Substitutions in a minibinder against a Streptomyces acyl carrier protein

The binder covers a helix of a Streptomyces acyl carrier protein and the loops beside it. This surface combines small, mostly nonpolar side chains with serines and several charged groups, and the binder is a helical miniprotein of 75 residues. The structures are predictions, and every verdict on binding is computed from them, not measured.

Target sequence: MTKGQPGGSSGRAAGEEQGTMAGAVYEKLVKILDETFGVEVEMIRAEATLSALELDSLAVAELAAMVQDEFGIKMSSADVGKGSTLAEVAAVIDAKMMSVAVAGS

Starting binder: KRKSYYEYFSEMLEKILRLFKLLEEVLGKDFIEEAYEEFMEYFEEAENEEERERIFEYYYPRYKELFLKRWFRRR

This is the structural model for those sequences.
């Protein structure tokens, strides 16, 4: 029929939302790298280091600040540096988010 | 008018050191120490005074904008 249909129900069966926290964190990290830092999407891989994506130390500091804002966590240079891979950064973010939730007990 | 190399170099260094101290308050000392070291490598590796000025004029406003952005967010 006619329309760019808003059929939210028809798309439900396939591609269920990824239930992992790390997956959602990683996707957000990719968007920041693409949109704010202009990193070519083809270069963005879990095993790529921030230096391989051509982020300098100031860019890493800015990335850390944006991560702190986005996820409500604290980041230090022990948590992220030019040698960190995107997978490592995502894992650190996820671990810190879980620590914040547990610390309330 | 006969400004020496040391006086000119000193002025740029004073500005960048002050700004990096301000950045430490909003981004953390460890991150800023790394950024400072990178900046100083570019600054010292410059082939002449004009290139050093160009490096300073490119990076200093960028660092200043980052400080202001973070400072107002910390409220």

The binder's second helix lays F31 across target A61, A64, M75, S76, S77 and V80, while its third runs past target L58, E62, A65 and D69. Each step alters the running best, initially the starting binder, and is compared with it. Substituted residues always belong to the binder.

Step 1 makes Y6E in the first helix, where the tyrosine has no steady contact with the target. According to the prediction, the variant binds better, and it becomes the running best. The glutamate makes no lasting contact either, so the interface does not explain the gain.

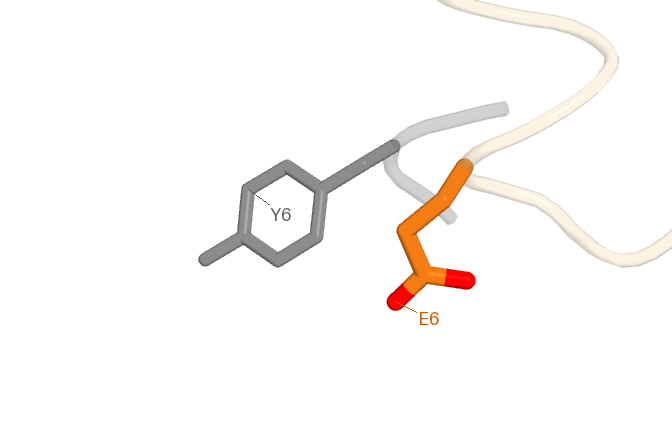
Y6E, with no target residue near enough to draw; in the close-ups, old side chains are gray, new ones orange and target residues blue. Here and below, any dashes link polar atoms that lie close in one sampled model; the discussion ignores those that don't recur across predictions.

Step 2 makes E14K, reversing a charge on the first helix that also lacks a steady target contact. The complex is likely far looser, and E14 stays. The variant cannot be placed on the target with confidence. An effect on the binder's own fold or charge balance is possible, but the contacts offer no explanation.

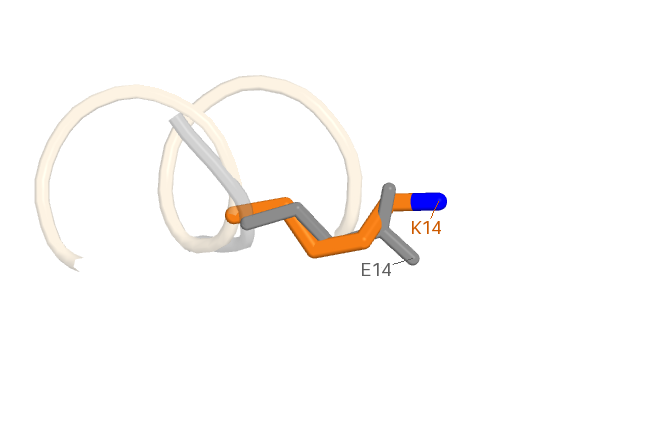
E14K laid onto the earlier pose, with no target residue close enough to show.

Step 3 makes D30E in the second helix. The aspartate rests against target S77 and hydrogen bonds to both its side chain and its backbone. D30E appears to impair predicted binding and is dropped. The pose becomes uncertain, and since glutamate offers the same acidic group, just one carbon farther out, the cause is unclear.

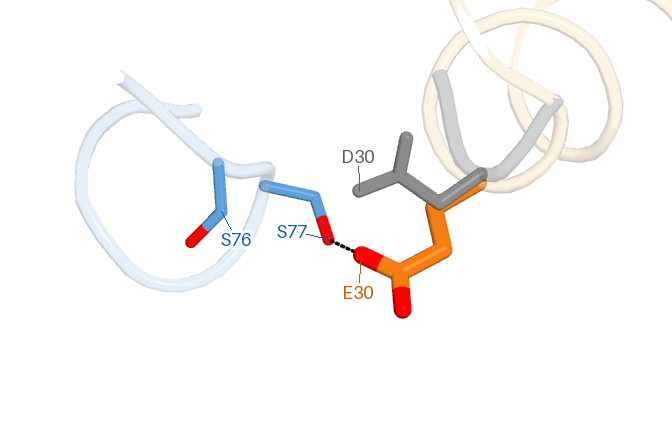
D30E beside target S76 and S77.

Step 4 makes L66R in the third helix, where leucine packs against target L58 and E62. Predicted affinity decreases, so the leucine remains. The arginine still touches L58 and forms salt bridges with target D56 and E62. Exposed charge pairs compete with water, and these may not repay the loss of a compact hydrophobic neighbor for L58.

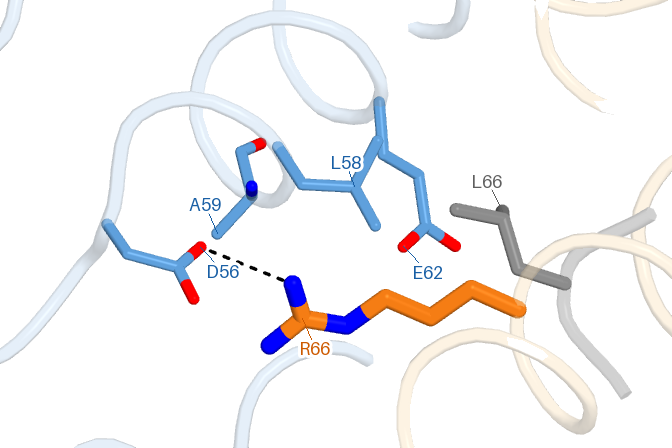
L66R with target D56, L58, A59 and E62.

Step 5 combines L23V and R70K. L23, in the first helix, touches target L58, while R70, in the third, lies against target A65 and forms a salt bridge with D69. The computed verdict is a probable large impairment, and neither is kept. No reliable pose emerges. Both replacements preserve chemical character but shorten the reach, and either could be responsible.

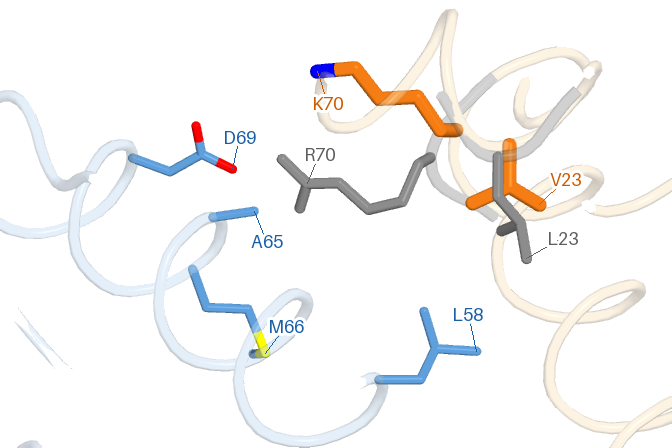
R70K and L23V laid onto the earlier pose, with target L58, A65, M66 and D69.

Step 6 makes E38L in the second helix. The glutamate sits against target D56 and S57, hydrogen bonds to the side chain and backbone of S57, and forms a salt bridge with target K82. The variant is predicted to bind far worse and is discarded. Its placement is uncertain, but leucine can supply neither the hydrogen bonds nor the charge, which probably accounts for the loss.

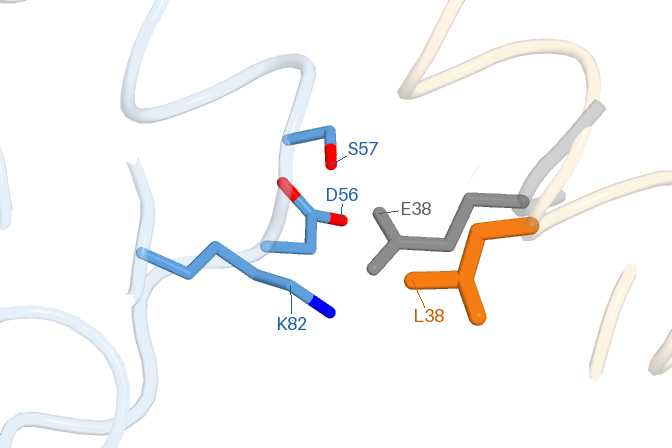
E38L laid onto the earlier pose, with target D56, S57 and K82.

Step 7 combines L27F and L66I. L27, in the first helix, touches target A61, and L66 packs against target L58 and E62. The modelled complex is likely tighter, and both substitutions enter the running best. I66 keeps the leucine's partners, while F27 spreads over A61, E62 and A65. Small alanines leave room for a ring to lie against the target helix, a plausible source of the gain, though the two changes are not tested separately.

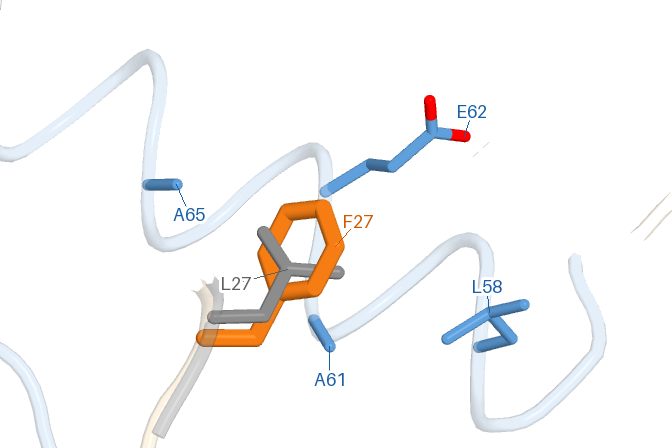
L27F against target L58, A61, E62 and A65.

Step 8 combines F27I and F31V. F27 covers target A61, E62 and A65, and F31 fills the patch from target A61 and A64 to M75, S76, S77 and V80. The pair appears to impair predicted binding severely, so both rings stay. No dependable pose is found. The smaller, branched side chains probably leave much of this surface uncovered, although the loss cannot be divided between them.

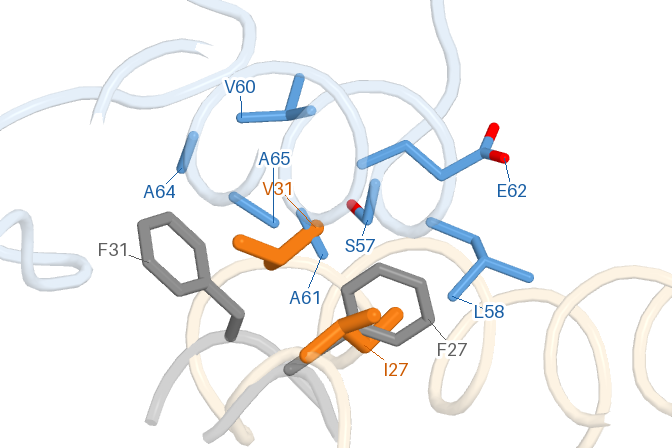
F31V and F27I laid onto the earlier pose, with target S57, L58, V60, A61, E62, A64 and A65.

Step 9 makes E38S, replacing the glutamate that hydrogen bonds to target S57 and pairs with K82. Computed affinity decreases, and E38 is retained. The serine only grazes S57. Taken with the leucine result, this suggests that polarity alone is insufficient and that the site needs reach, probably with a negative charge.

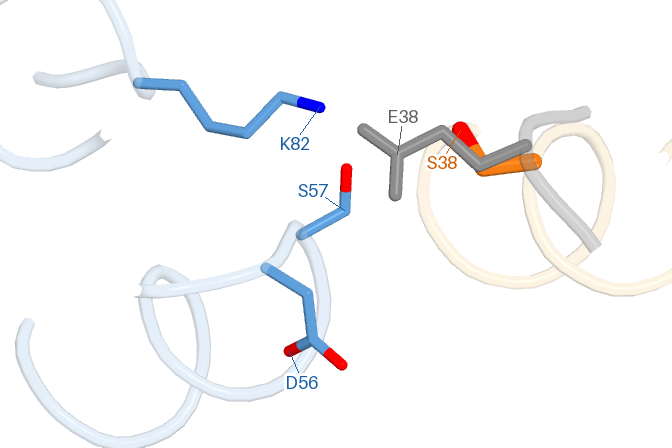
E38S near target D56, S57 and K82.

Step 10 combines F27I and E34Q. F27 lies over target A61, E62 and A65, whereas E34, in the second helix, just brushes target S57. The prediction indicates a probable impairment, and the pair is set aside. Q34 gains a hydrogen bond to target S77, but I27 reaches only A61. The lost coverage may outweigh the new bond, though neither substitution is isolated.

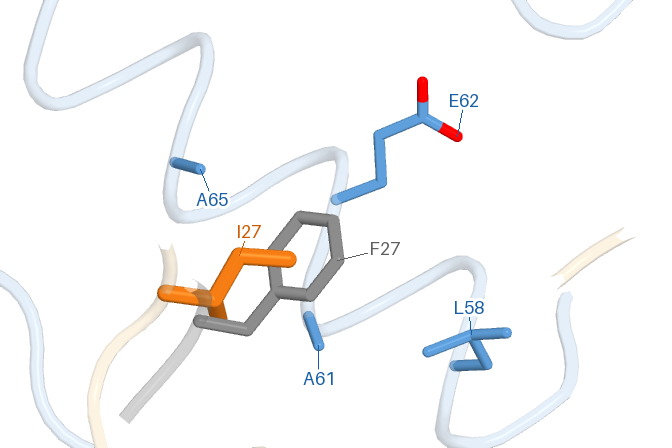
F27I with target L58, A61, E62 and A65.

Step 11 makes F31W, enlarging the ring that sits among target A61, A64, M75, S76, S77 and V80. According to the prediction, the variant binds about as well as the running best, which keeps F31. Tryptophan touches the same residues. The patch seems to accept a larger aromatic group without rewarding the extra bulk.

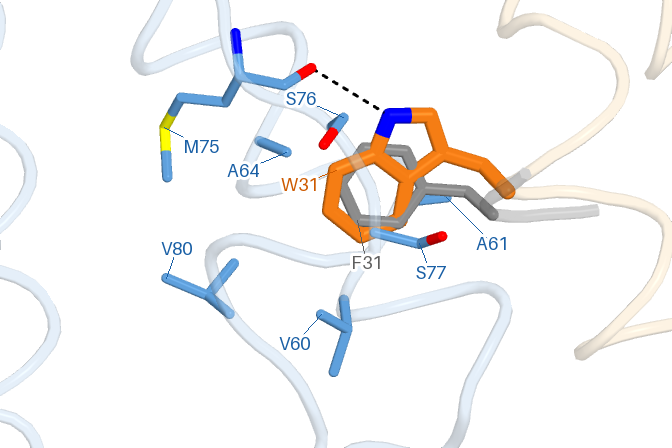
F31W among target V60, A61, A64, M75, S76, S77 and V80.

Step 12 combines E34N and R70L. E34 has only a glancing contact with target S57, while R70 rests on target A65 and pairs with D69. The predicted complex is likely far looser, and neither change is adopted. N34 still skims S57, and L70 keeps A65 but loses the salt bridge. The binder also shifts, with F27 leaving target E62 and F31 leaving target M75. The missing charge pair is a suspect, but this variant alone cannot assign the blame.

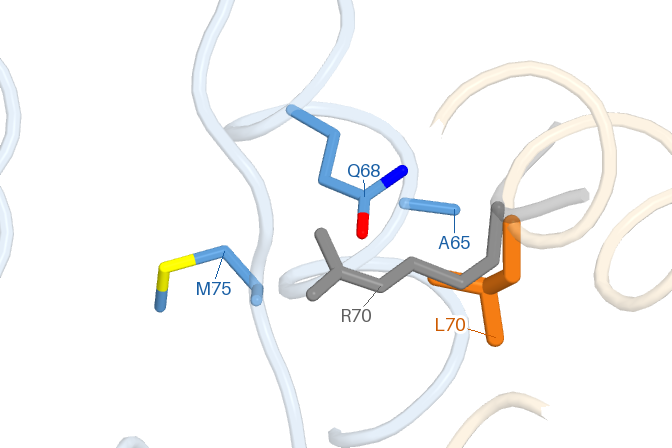
R70L with target A65, Q68 and M75, the old binder laid onto the new pose.

Step 13 makes R70L alone, again replacing the arginine that meets target A65 and D69. It appears to impair predicted binding greatly and is rejected. Leucine retains only A65, and the binder moves: F27 trades target E62 and A65 for A64, S76 and S77, while F31 loses A64. R70L is therefore enough for a large computed loss, probably because the salt bridge helps hold the binder in register. Lysine in step 5 kept the charge, but its companion substitution leaves open whether it could serve.

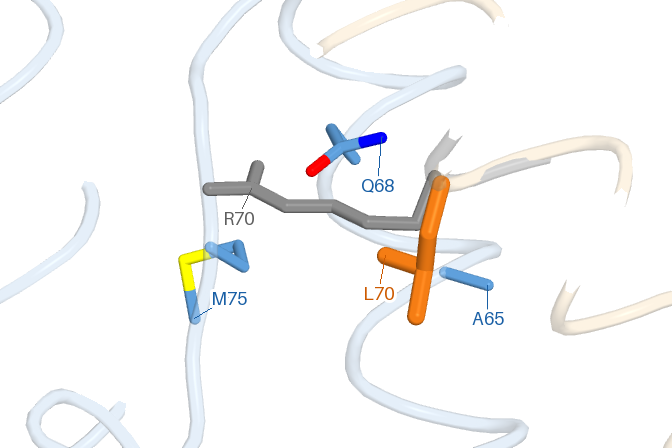
R70L without a second substitution, near target A65, Q68 and M75, the old binder laid onto the new pose.

Step 14 combines F31I and E38Q. F31 occupies the patch between target A61 and V80, and E38 engages target S57 and K82. Predicted affinity falls sharply, and the running best is unchanged. The model cannot settle on a trustworthy pose. Isoleucine lacks the broad ring, and glutamine can hydrogen bond but cannot form a salt bridge, so either change or both could matter.

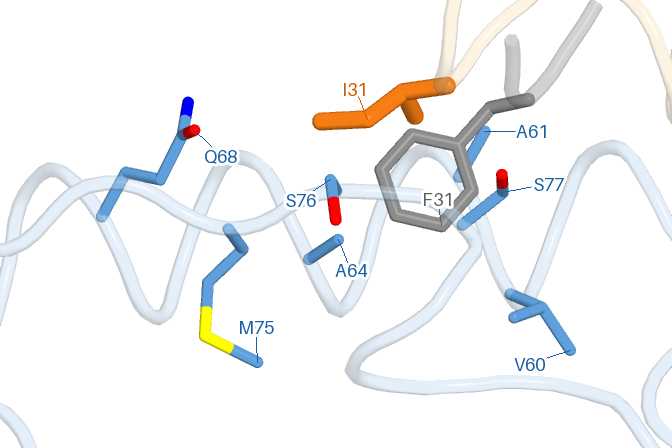
F31I with target V60, A61, A64, Q68, M75, S76 and S77.

Step 15 makes E34I, replacing the glutamate that brushes target S57. The computed verdict is a probable large improvement, and I34 joins the running best. The isoleucine makes only light contact with target S57 and S77, too little to explain so large a change. It may shelter neighboring hydrogen bonds from water or relieve repulsion from an acidic target. The earlier glutamine and asparagine also removed the charge, but both came with other substitutions and cannot settle the question.

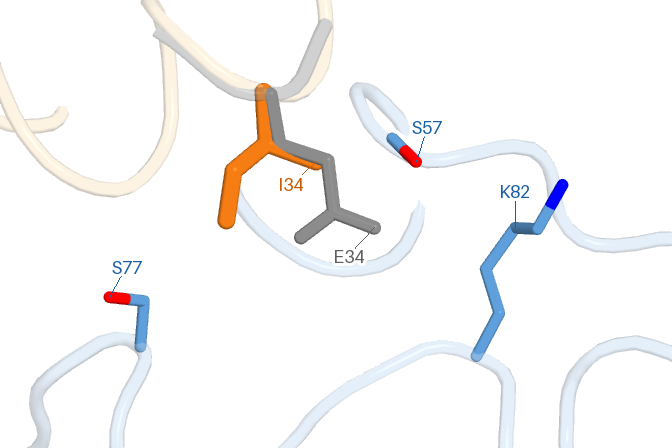
E34I near target S57, S77 and K82.

Step 16 makes D30E in the current running best, where D30 still rests on target S77 and hydrogen bonds to it. The variant is predicted to bind essentially no differently, and D30 stays. E30 preserves the side-chain and backbone hydrogen bonds, though it no longer packs against S77, and binder I66 loses contact with target E62. The contrast with step 3 suggests that the cost of a substitution can depend on the rest of the binder.

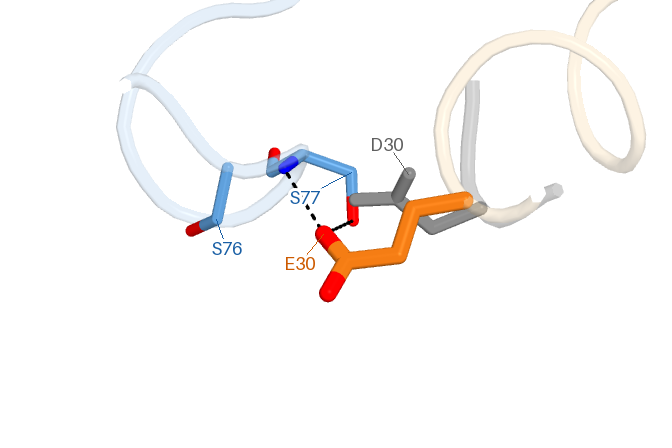
D30E in the binder carrying I34, beside target S76 and S77.

Step 17 makes Y59W in the third helix, where tyrosine lies at the very edge of contact with target D56. The modelled complex is likely looser, so Y59 remains. Tryptophan comes no closer to a real interaction with D56, and the contacts do not account for the decline.

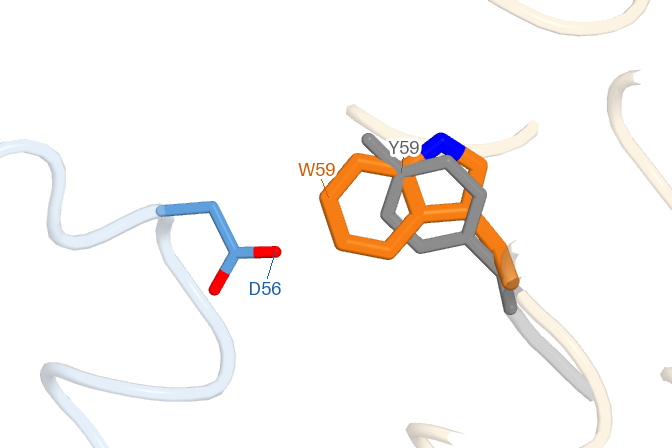
Y59W near target D56.

Step 18 combines M12Q and Y59W. M12, in the first helix, has no steady target contact, and Y59 grazes target D56. The pair appears to impair predicted binding and is not carried forward. Q12 stays clear of the target and W59 remains marginal, while binder Y63 loses a hydrogen bond to D56 and I66 loses target E62. Y59W is unfavorable on its own, so the part played by M12Q is unknown.

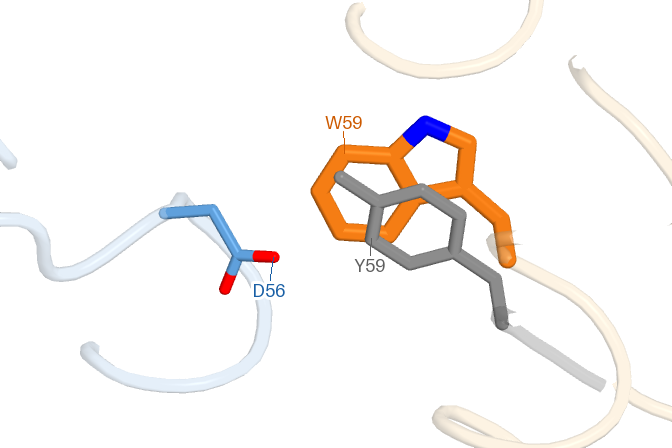
Y59W in the variant also carrying M12Q, near target D56.

Step 19 makes F67R in the third helix, at a position with no steady target contact. Computed affinity drops steeply, and F67 is retained. The arginine does not engage the target either, but its surroundings change. Binder F31 gains target V60 and binder R62 forms a salt bridge with target D56, while E38 stops packing against K82 and Y63 loses its hydrogen bond to D56. F67 may support the arrangement of the binder's helices, a role that a charged side chain would fill poorly.

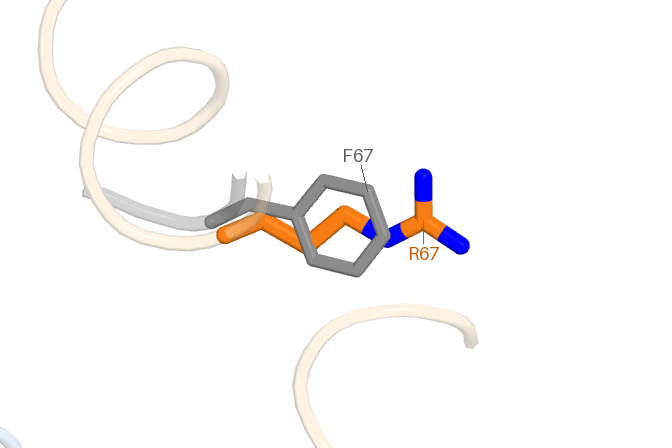
F67R, with no target residue near enough to draw.

The best design overall is the one from step 15, carrying Y6E, L27F, E34I and L66I. Its interface is modelled with confidence, and it is predicted to bind far better than the starting binder.

Final binder: KRKSYEEYFSEMLEKILRLFKLLEEVFGKDFIEIAYEEFMEYFEEAENEEERERIFEYYYPRYKEIFLKRWFRRR

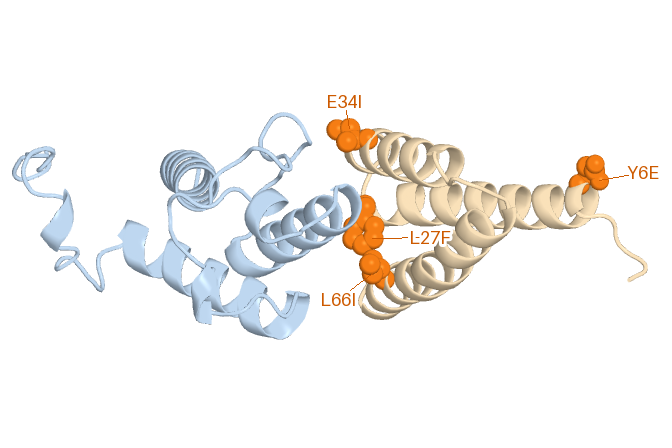
The whole final complex, with the target in pale blue, the binder in pale orange and the side chains that differ from the start as orange spheres.

For this target, the predictions favor aromatic coverage of the small side chains around A61. Binder position 31 suits phenylalanine or tryptophan, reaching from target A61 and A64 into the neighboring loop, and the best design adds F27 across target A61, E62 and A65. Every variant with a smaller, branched residue at either position fares worse, though always alongside another change. Binder L23, A35, Y63 and I66 surround target L58, and position 66 does better as a hydrophobic residue than as arginine.

Around this center, the predictions favor polar groups with the reach to meet their partners: glutamate at binder position 38 for target S57 and K82, arginine at 70 for target D69, and an acid at 30 for target S77, with aspartate the more consistent choice. Binder K69 and R73 add salt bridges to target E62 and D69, although neither is varied here. At the rim, position 34 prefers isoleucine to glutamate. The changes to avoid are those that strip the charge or reach from E38 or R70, along with E14K, Y59W and F67R, which lower predicted binding despite having little or no direct contact with the target.